The target was a virulence factor domain-containing protein from unclassified Gammaproteobacteria, and the sequence used may represent a single domain. Its binding site spanned a helical segment, several strands and nearby loops, mixing aromatic side chains with charged and polar ones.

Target sequence: MAKLKIVYWNDIPGQVVVRVGRRSTRIRLPARFMRAIERASYRLKKQGKDAFFDPWHDVDQPFDGDIREQAKVLVRTLEEHYSEEVLDKLIRASGKDETRSLDS

The binder was a nanobody (VHH) that began as: EVQLVESGGGLVQPGRSLTLSCAASGFTVSDYFMGWYRQAPGKQRELVAAIYGSFTSYADSVKGRFTISRDNAKNSIYLQMNSLRPEDTALYYCARGAYPRPDSFEVWGQGTQVTVSS

Structure prediction before any mutation:
């Protein structure tokens, strides 16, 4: 069974994971993503919240065909969607997309 | 190829200290989410302390008593355990995760026993 996942810190992507059987492979995103997570988490820390580890979660992604190829497509999609402007907005909101539903 | 080897466990009296060590091979510890877990008999394995980048986190039961640290030159992580209590008795595991979540851990050491008893 194969699974394709995005790993998020709040609403900021941190990495893509491909799981085949019992093996998992991380695909790292460009360094700006982790830098954004670090900046957003320091804002929470300044607010007296020691919550760097709590906001991490993953989301399964549907895929058709070759999971490795679909993972590469997914990484490129994330790079295009999360521009520096989008990441800056997320950082100022401590990693949360303020337009997102609260039910997730 | 990838290995985690814990050491430093033992039998100690309450109120004493121990330092656990975890030597990693086959990967660089600073690139991963690293943690110490413990499991007492008949209980579930629980996260004790974690480190990722410059960030650390602790279970409430050990805050102020335990300190996790990383030595990149030795490719190792440590757990300084002060003011030990009988409730700290457990098999302690070093673990590597792909990301900083308890369910992401895929590489585990064999564990080192810590027993706190009079």
């Amino acid at each position: 069974m194969a699974k394709l996942k995005i790993v998020y810190w709040n609403d900021i992507p941190g990495q893509v994971v491909v799981r085949v059987g019992r093996r998992s492979t991380r695909i790292r995103l460009p360094a700006r993503f982790m830098r954004a997570i670090e900046r957003a988490s320091y804002r929470l820390k300044k607010q007296g919240k020691d919550a760097f580890f709590d906001p991490w979660h993953d989301v399964d992604q549907p895929f058709d065909g070759d999971i490795r190829e679909q993972a590469k497509v997914l990484v490129r999609t994330l790079e295009e969607h999360y521009s520096e402007e989008v990441l800056d907005k997320l950082i100022r909101a401590s990693g949360k997309d303020e337009t997102r539903s609260l039910d997730s | 190829e990838v290995q985690l080897v814990e050491s430093g466990g033992g039998l100690v009296q309450p109120g004493r200290s121990l330092t656990l060590s975890c030597a990693a091979s086959g990967f660089t510890v600073s690139d991963y989410f690293m943690g110490w877990y413990r499991q007492a008999p008949g209980k579930q394995r629980e996260l004790v302390a974690a480190i990722y980048g410059s960030f650390t986190s602790y279970a409430d039961s050990v805050k102020g008593r335990f300190t996790i640290s990383r030595d990149n030159a030795k490719n190792s992580i440590y757990l300084q355990m002060n003011s030990l209590r009988p409730e700290d008795t457990a098999l302690y595991y070093c673990a590597r995760g792909a990301y900083p979540r308890p369910d992401s851990f895929e590489v585990w050491g064999q564990g080192t026993q810590v027993t706190v008893s009079s």

All structures and effects on binding described here were predicted by computation, and none was measured. Residues are numbered sequentially along each chain, without an antibody numbering scheme.

At the start, the binder's CDR1 lay against target Arg26, Arg28 and Phe53. CDR2 covered the target's loop residues Phe52 and Phe53 and the helical surface from Met34 to Tyr42, while CDR3 reached target Val7, Phe53, Trp56 and Asp58. Each mutation was made in the working design, meaning the best binder up to that point, and judged against it.

## Design 1: p.Ile51Met

The CDR2 mutation p.Ile51Met was expected to make little difference. Isoleucine and methionine both only grazed target Phe53. Hydrogen bonds appeared elsewhere, from the binder's Asp31 backbone to target Arg26 and from binder Ser57 to target Asp50, but they brought no overall gain, and Ile51 stayed.

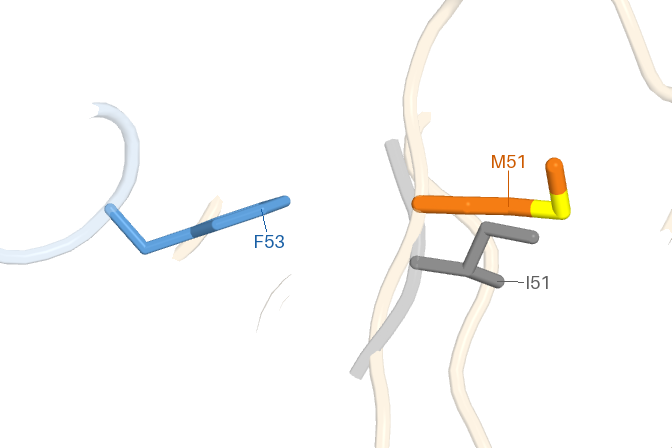
The p.Ile51Met site, with the old side chain in gray, the new one in orange and target Phe53 in blue. Only one of the repeated predictions is pictured each time, with dashes for its possible hydrogen bonds; the text goes by what most predictions agree on, which may be fewer bonds.

## Design 2: p.Ala50Leu

With p.Ala50Leu in CDR2, the nanobody was a better predicted binder. Alanine already rested against target Phe53, and leucine kept the same partner. The longer side chain probably covered more of the nonpolar ring than a methyl group could. This became the working design.

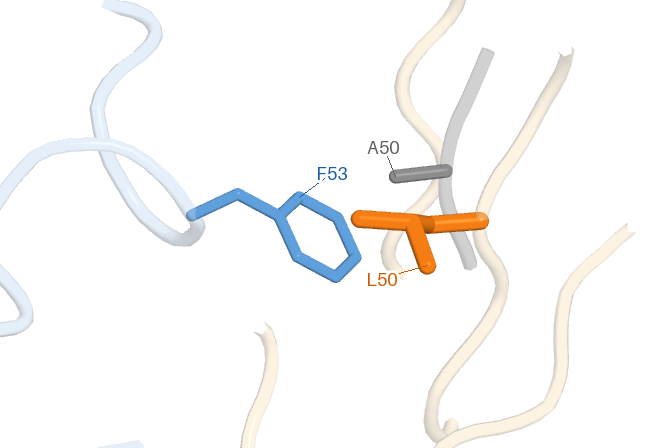
Binder p.Ala50Leu beside target Phe53.

## Design 3: p.Phe55Val

The design carrying p.Phe55Val in CDR2 was expected to be a weaker binder. Phenylalanine lay against target Glu38, Phe52 and Phe53, whereas valine kept the aromatic partners but no longer reached Glu38 on the helix. That shorter reach may have been costly in this setting, and the mutation was dropped.

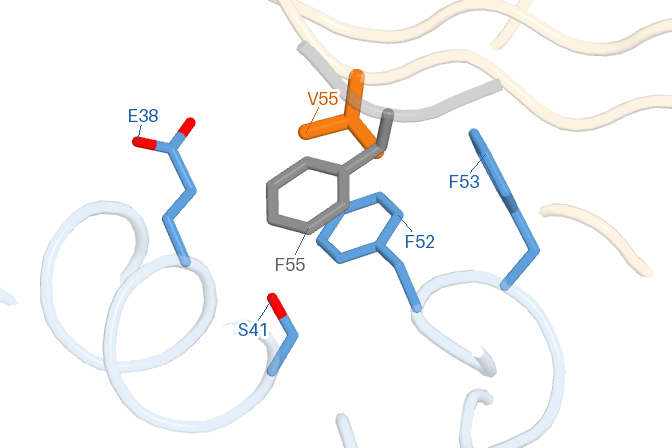
Binder p.Phe55Val with target Glu38, Ser41, Phe52 and Phe53.

## Design 4: p.Arg101Gly

In CDR3, p.Arg101Gly was expected neither to help nor to hurt. The arginine had only brushed target Trp56, His57 and Asp58, and glycine made no lasting contact. The side chain apparently contributed little at this stage, and the working design was left as it was.

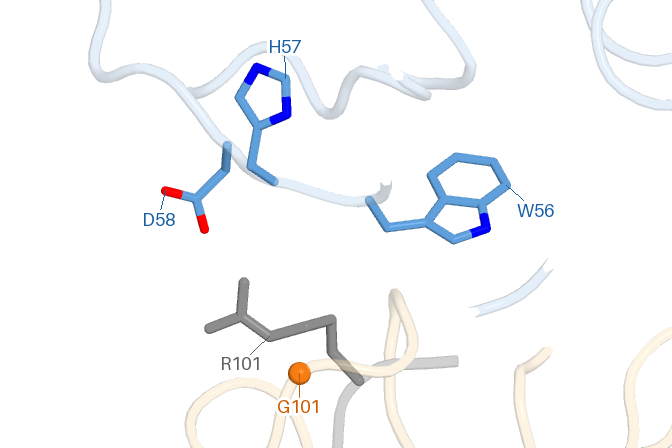
Binder p.Arg101Gly near target Trp56, His57 and Asp58.

## Design 5: p.Leu50Lys

Introducing p.Leu50Lys in CDR2 gave a comparable predicted binder. Lysine leaned on target Phe53 as leucine had. Its charge sits at the end of a long hydrocarbon stem, which could plausibly supply a similar nonpolar surface to the ring. Leu50 was retained.

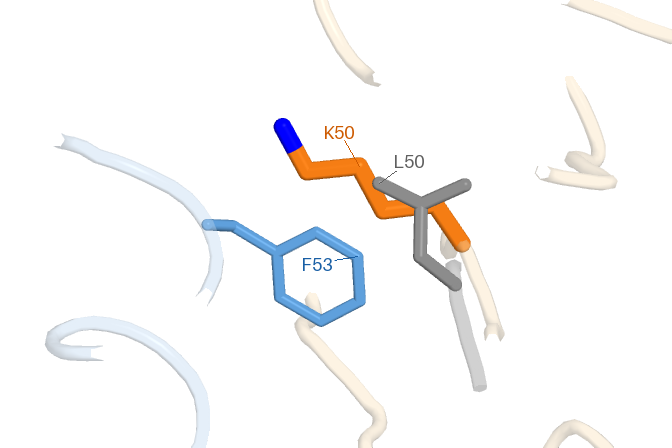
Binder p.Leu50Lys next to target Phe53.

## Design 6: p.Ser57Phe

The CDR2 mutation p.Ser57Phe was expected to hurt. Both side chains met target Phe53, but with phenylalanine the binder shifted its position. Binder Leu47 gained contact with target Phe53, and binder Phe55 with target Met34. Meanwhile, binder Phe33 came away from target Phe52 and Phe53, and binder Tyr52 from target Phe52. The extra ring may have crowded an existing aromatic cluster, and it was not kept.

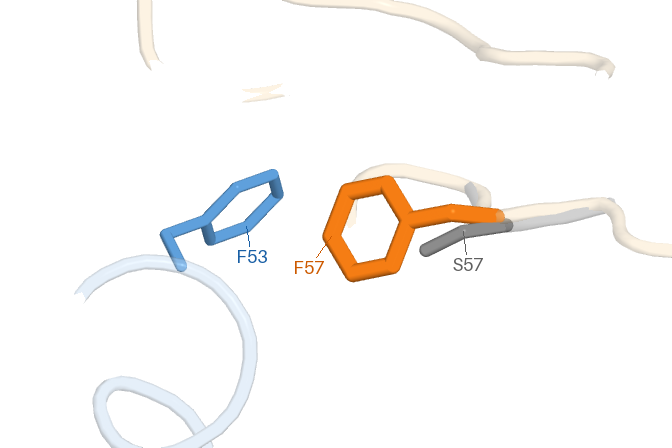
Binder p.Ser57Phe and target Phe53, with the old binder overlaid on the new pose.

## Design 7: p.Ser57Lys

At the same position, p.Ser57Lys produced a better predicted binder. Lysine preserved serine's contact with target Phe53 and added a salt bridge to target Asp54. A flexible chain with a positive tip seemed well suited to a ring with an acidic neighbor. Binder Ser54 also gained a hydrogen bond to target Tyr42, binder Phe55 settled against that tyrosine, and binder Glu106 formed a hydrogen bond to the backbone of target Ser24. Lys57 joined Leu50 in the working design.

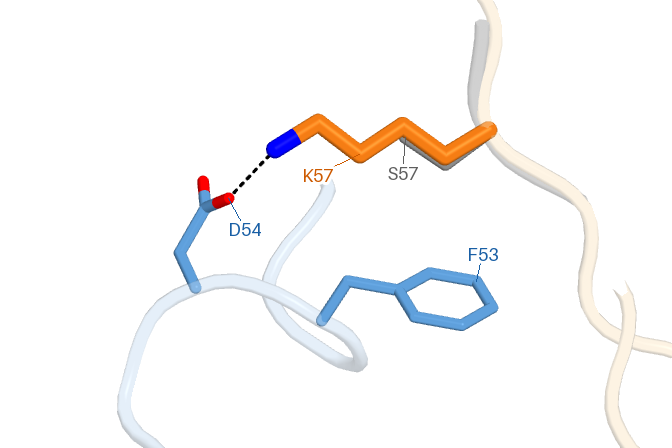
Binder p.Ser57Lys with target Phe53 and Asp54.

## Design 8: p.Phe55Met

The p.Phe55Met design was a far poorer predicted binder. Methionine held on to target Glu38, Phe52 and Phe53 but lost Tyr42, as did the hydrogen bond from binder Ser54. Farther away, binder Asp31 traded its contact with target Arg28 for a salt bridge to target Arg26, and binder Ala98 lost touch with Arg26. The penalty may therefore have reflected changes across the interface as well as the missing ring. Phe55 stayed.

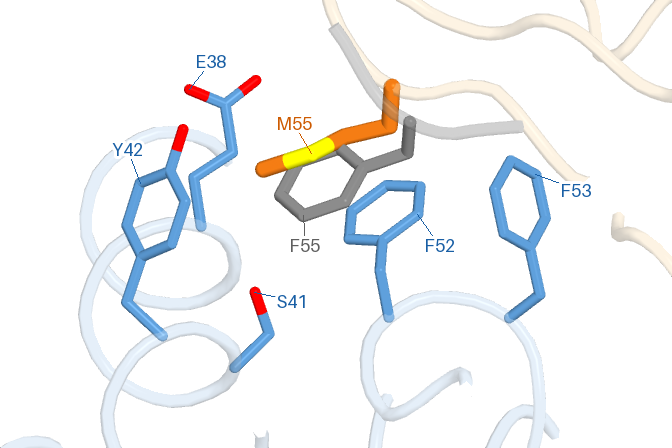
Binder p.Phe55Met among target Glu38, Ser41, Tyr42, Phe52 and Phe53.

## Design 9: p.Arg101Gly

Repeated with Lys57 present, p.Arg101Gly was expected to hurt. In this working design the arginine rested on target Trp56, and glycine offered no stable replacement. Binder Asp31 also lost contact with target Arg28, and binder Glu106 lost a hydrogen bond to target Ser24. These losses apparently outweighed the relief of separating the like charges of binder Asp103 and target Asp58. The once neutral mutation was discarded.

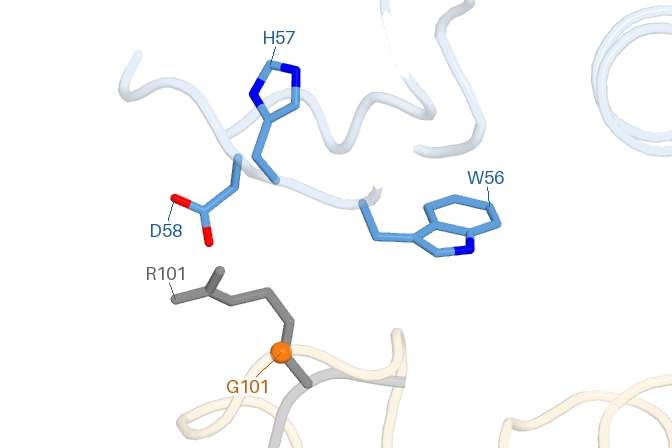
Binder p.Arg101Gly alongside target Trp56, His57 and Asp58.

## Design 10: p.Glu106Leu

After p.Glu106Leu in CDR3, the nanobody was expected to be about as strong a binder as before. Glutamate had lain against target Ser24 and hydrogen-bonded to its backbone and side chain, while leucine met target Arg19 instead. Binder Asp31 and Ala98 lost their contacts with target Arg28 and Arg26, respectively. The new contact may have offset the losses, but Glu106 remained.

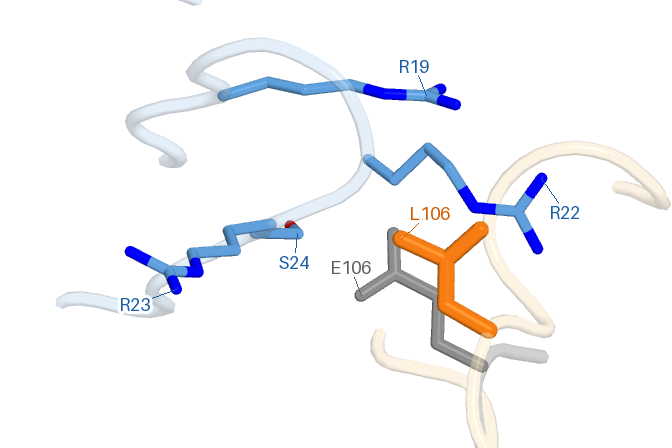
Binder p.Glu106Leu with target Arg19, Arg22, Arg23 and Ser24.

## Design 11: p.Ile51Met

Made alongside Leu50 and Lys57, p.Ile51Met gave a poorer predicted binder. Either residue again only skimmed target Phe53, so the local contacts did not explain the result. The effect may have been indirect, since binder Asp31 parted from target Arg28, binder Ala98 from target Arg26, and binder Glu106 from the backbone of target Ser24. Isoleucine was kept.

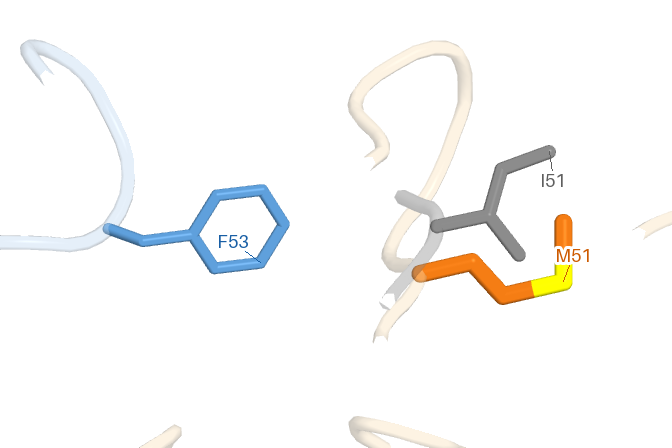
Binder p.Ile51Met near target Phe53.

## Design 12: p.Phe55Thr

With p.Phe55Thr, the design was expected to be a much weaker binder. Threonine still touched target Phe52 and Phe53 but gave up Glu38 and Tyr42, and the hydrogen bond from binder Ser54 to target Tyr42 disappeared. This working design seemed to depend on a hold on the helix that the short, polar side chain could not maintain. The mutation was rejected.

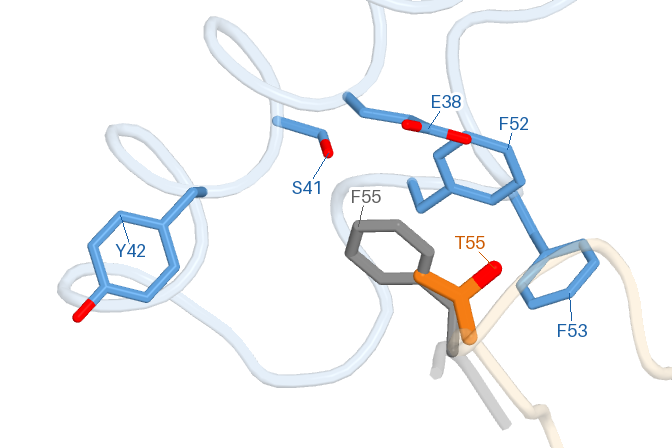
Binder p.Phe55Thr with target Glu38, Ser41, Tyr42, Phe52 and Phe53.

## Design 13: p.Ala98Leu

The CDR3 mutation p.Ala98Leu made a far better predicted binder. Alanine had formed a backbone hydrogen bond to target Gln15 and touched target Arg26. Leucine kept both and extended to target Val17 and Ser24, probably filling spare room over the strands and burying nonpolar surface. Binder Asp31 lost its close fit against target Arg28, evidently a small price. The working design now carried Leu50, Lys57 and Leu98.

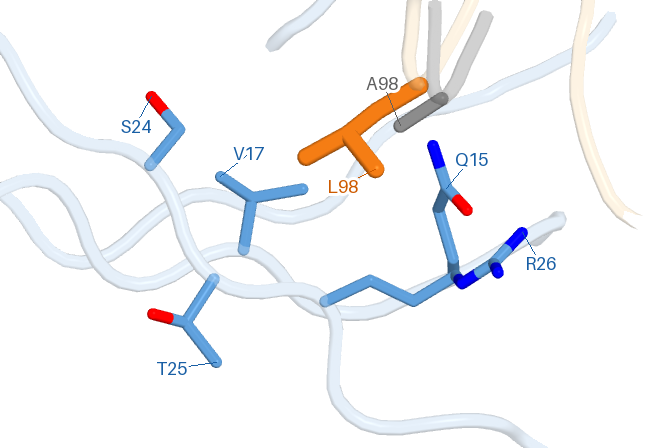
Binder p.Ala98Leu with target Gln15, Val17, Ser24, Thr25 and Arg26.

## Design 14: p.Tyr99Asn

Next along CDR3, p.Tyr99Asn was expected to hurt badly. Tyrosine lay against target Val7 and Asp58 and hydrogen-bonded to the aspartate. Asparagine lost all of this and touched target Trp56 instead. Although it can form hydrogen bonds, it probably lacked the reach and broad surface of the phenolic ring. Tyr99 was retained.

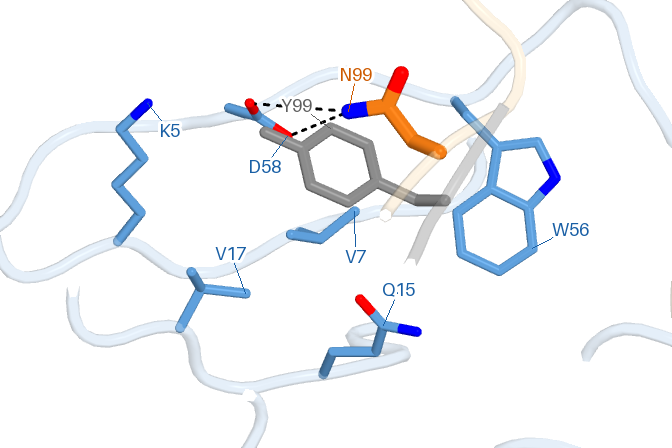
Binder p.Tyr99Asn amid target residues including Val7, Trp56 and Asp58.

## Design 15: p.Phe55Lys

The p.Phe55Lys design was neither a better nor a poorer predicted binder. Lysine kept target Phe52 and Phe53 but lost Glu38 and Tyr42. The salt bridge from binder Asp31 to target Arg28 also went, as did the contact of binder Tyr52 with target Met34. The contacts did not explain why lysine was tolerated when threonine, with the same local losses, was not. Both the side chain and the background, now containing Leu98, differed. Phe55 stayed in place.

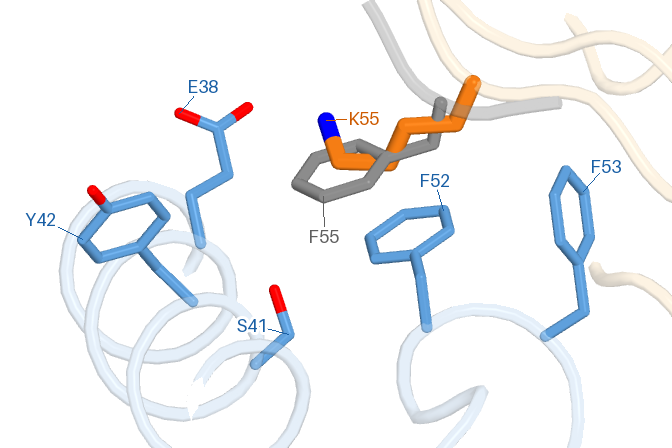
Binder p.Phe55Lys beside target Glu38, Ser41, Tyr42, Phe52 and Phe53.

## Design 16: p.Leu98Asp

A much weaker binder was expected from p.Leu98Asp. Aspartate preserved the backbone hydrogen bond to target Gln15 and the contact with target Val17, but fell short of target Ser24 and Arg26. Placing a carboxylate against valine probably also carried a cost for shedding water.

Elsewhere, binder Tyr32 lost target Arg26, binder Tyr52 lost target Phe53, and binder Glu106 exchanged its bond to the backbone of target Ser24 for a salt bridge with target Arg19. A new contact between binder Tyr99 and target Trp56 did not make up the difference, and Leu98 was kept.

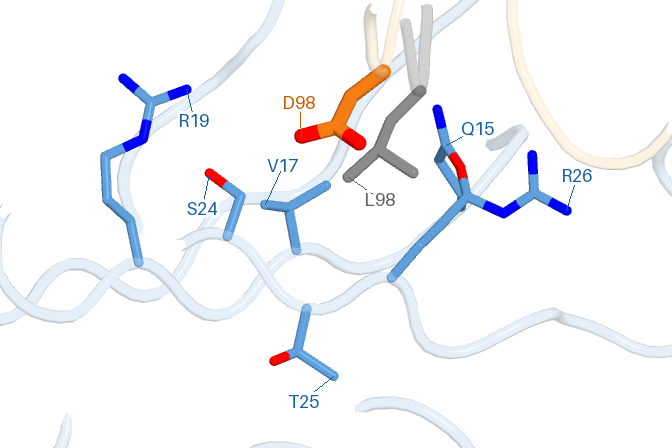
Binder p.Leu98Asp amid target residues including Gln15, Val17, Ser24 and Arg26.

## Design 17: p.Arg101Tyr

The nanobody with p.Arg101Tyr was a poorer predicted binder. Arginine had made only glancing contact with target Asp54 and Trp56, whereas tyrosine lay against target Trp56 and His57 and hydrogen-bonded to their backbone. However, binder Tyr99 no longer fitted closely against target Asp58. The new ring may have gained its contacts at the expense of a more valuable neighbor, and it was not carried forward.

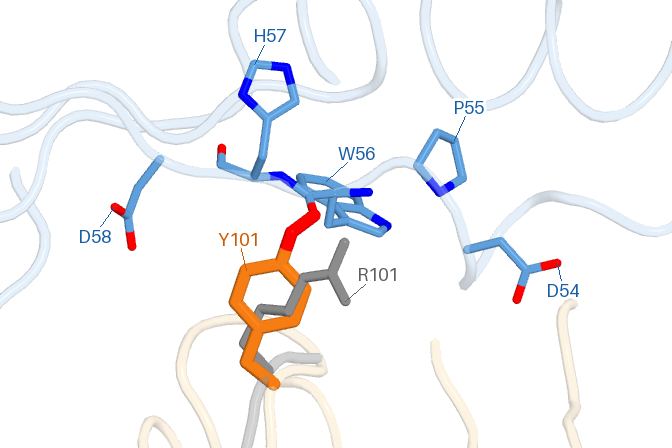
Binder p.Arg101Tyr along the target stretch from Asp54 to Asp58.

## Design 18: p.Pro100Val

In CDR3, p.Pro100Val was expected to hurt. Valine met target Phe53 and Trp56 just as proline had. Binder Phe55 gained contact with target Ser41 and binder Arg101 formed a salt bridge with target Asp58, but binder Leu98 came away from target Arg26. Proline restricts the backbone, so it may have held the loop in a shape that suited its neighbors. Pro100 remained.

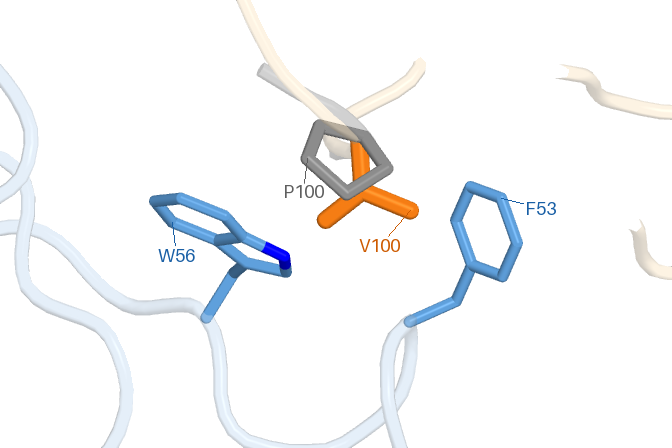
Binder p.Pro100Val with target Phe53 and Trp56.

## Design 19: p.Arg101Lys

The mutation p.Arg101Lys was expected to leave binding much the same. In place of arginine's faint contacts with target Asp54 and Trp56, lysine rested on Trp56 and hydrogen-bonded to its backbone. One long, positive side chain apparently served about as well as the other, and the working design kept Arg101.

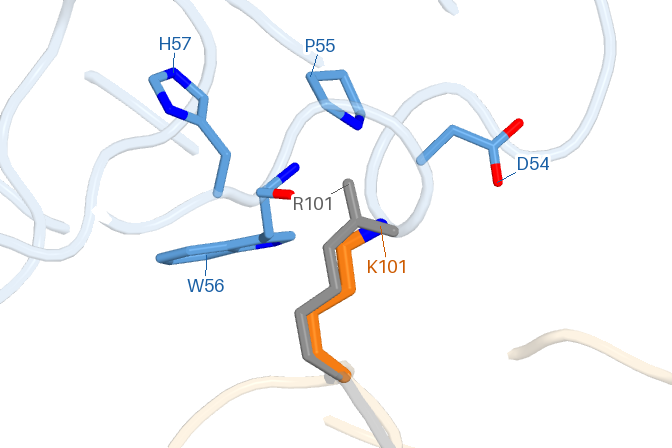
Binder p.Arg101Lys near target Asp54, Pro55, Trp56 and His57.

## The final design and what the predictions favored

The best design overall was: EVQLVESGGGLVQPGRSLTLSCAASGFTVSDYFMGWYRQAPGKQRELVALIYGSFTKYADSVKGRFTISRDNAKNSIYLQMNSLRPEDTALYYCARGLYPRPDSFEVWGQGTQVTVSS

It combined p.Ala50Leu, p.Ser57Lys and p.Ala98Leu. It was a far better predicted binder than the starting nanobody, and its interface was modelled with confidence.

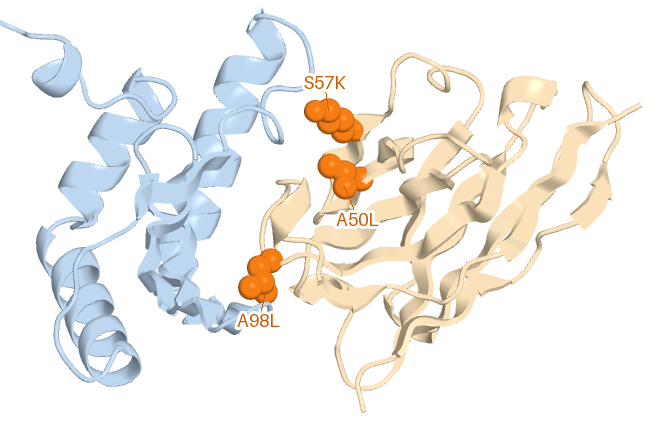
The final complex, with the target in pale blue, the binder in pale orange and the side chains changed from the start as orange spheres.

Over the target's strands, the predictions favored a closely fitted CDR3. Binder position 98 gave the largest gain, with nonpolar leucine spanning target Val17, Ser24 and Arg26, where alanine and aspartate did much less well. Position 99 favored tyrosine, long enough to meet target Val7 and hydrogen-bond to target Asp58. Position 100 favored proline over valine against target Phe53 and Trp56.

Around target Phe52 and Phe53, the preferred arrangement kept the binder's aromatic Phe33, Tyr52 and Phe55 and added a longer aliphatic chain at position 50, either leucine or the stem of lysine. At binder position 57, the predictions favored lysine, which could touch target Phe53 while pairing with target Asp54. Phenylalanine was the safest choice at binder position 55, matched only by lysine in a design that already held Leu98.

At the edge of the interface, binder position 101 accepted arginine or lysine, and position 106 glutamate or leucine. The predictions argued against phenylalanine at binder position 57, against valine, threonine or methionine at 55, and against aspartate at 98, asparagine at 99 and tyrosine at 101. Methionine at 51 and glycine at 101 were also best avoided, since both looked harmless early on but were expected to hurt once the surrounding interface had changed.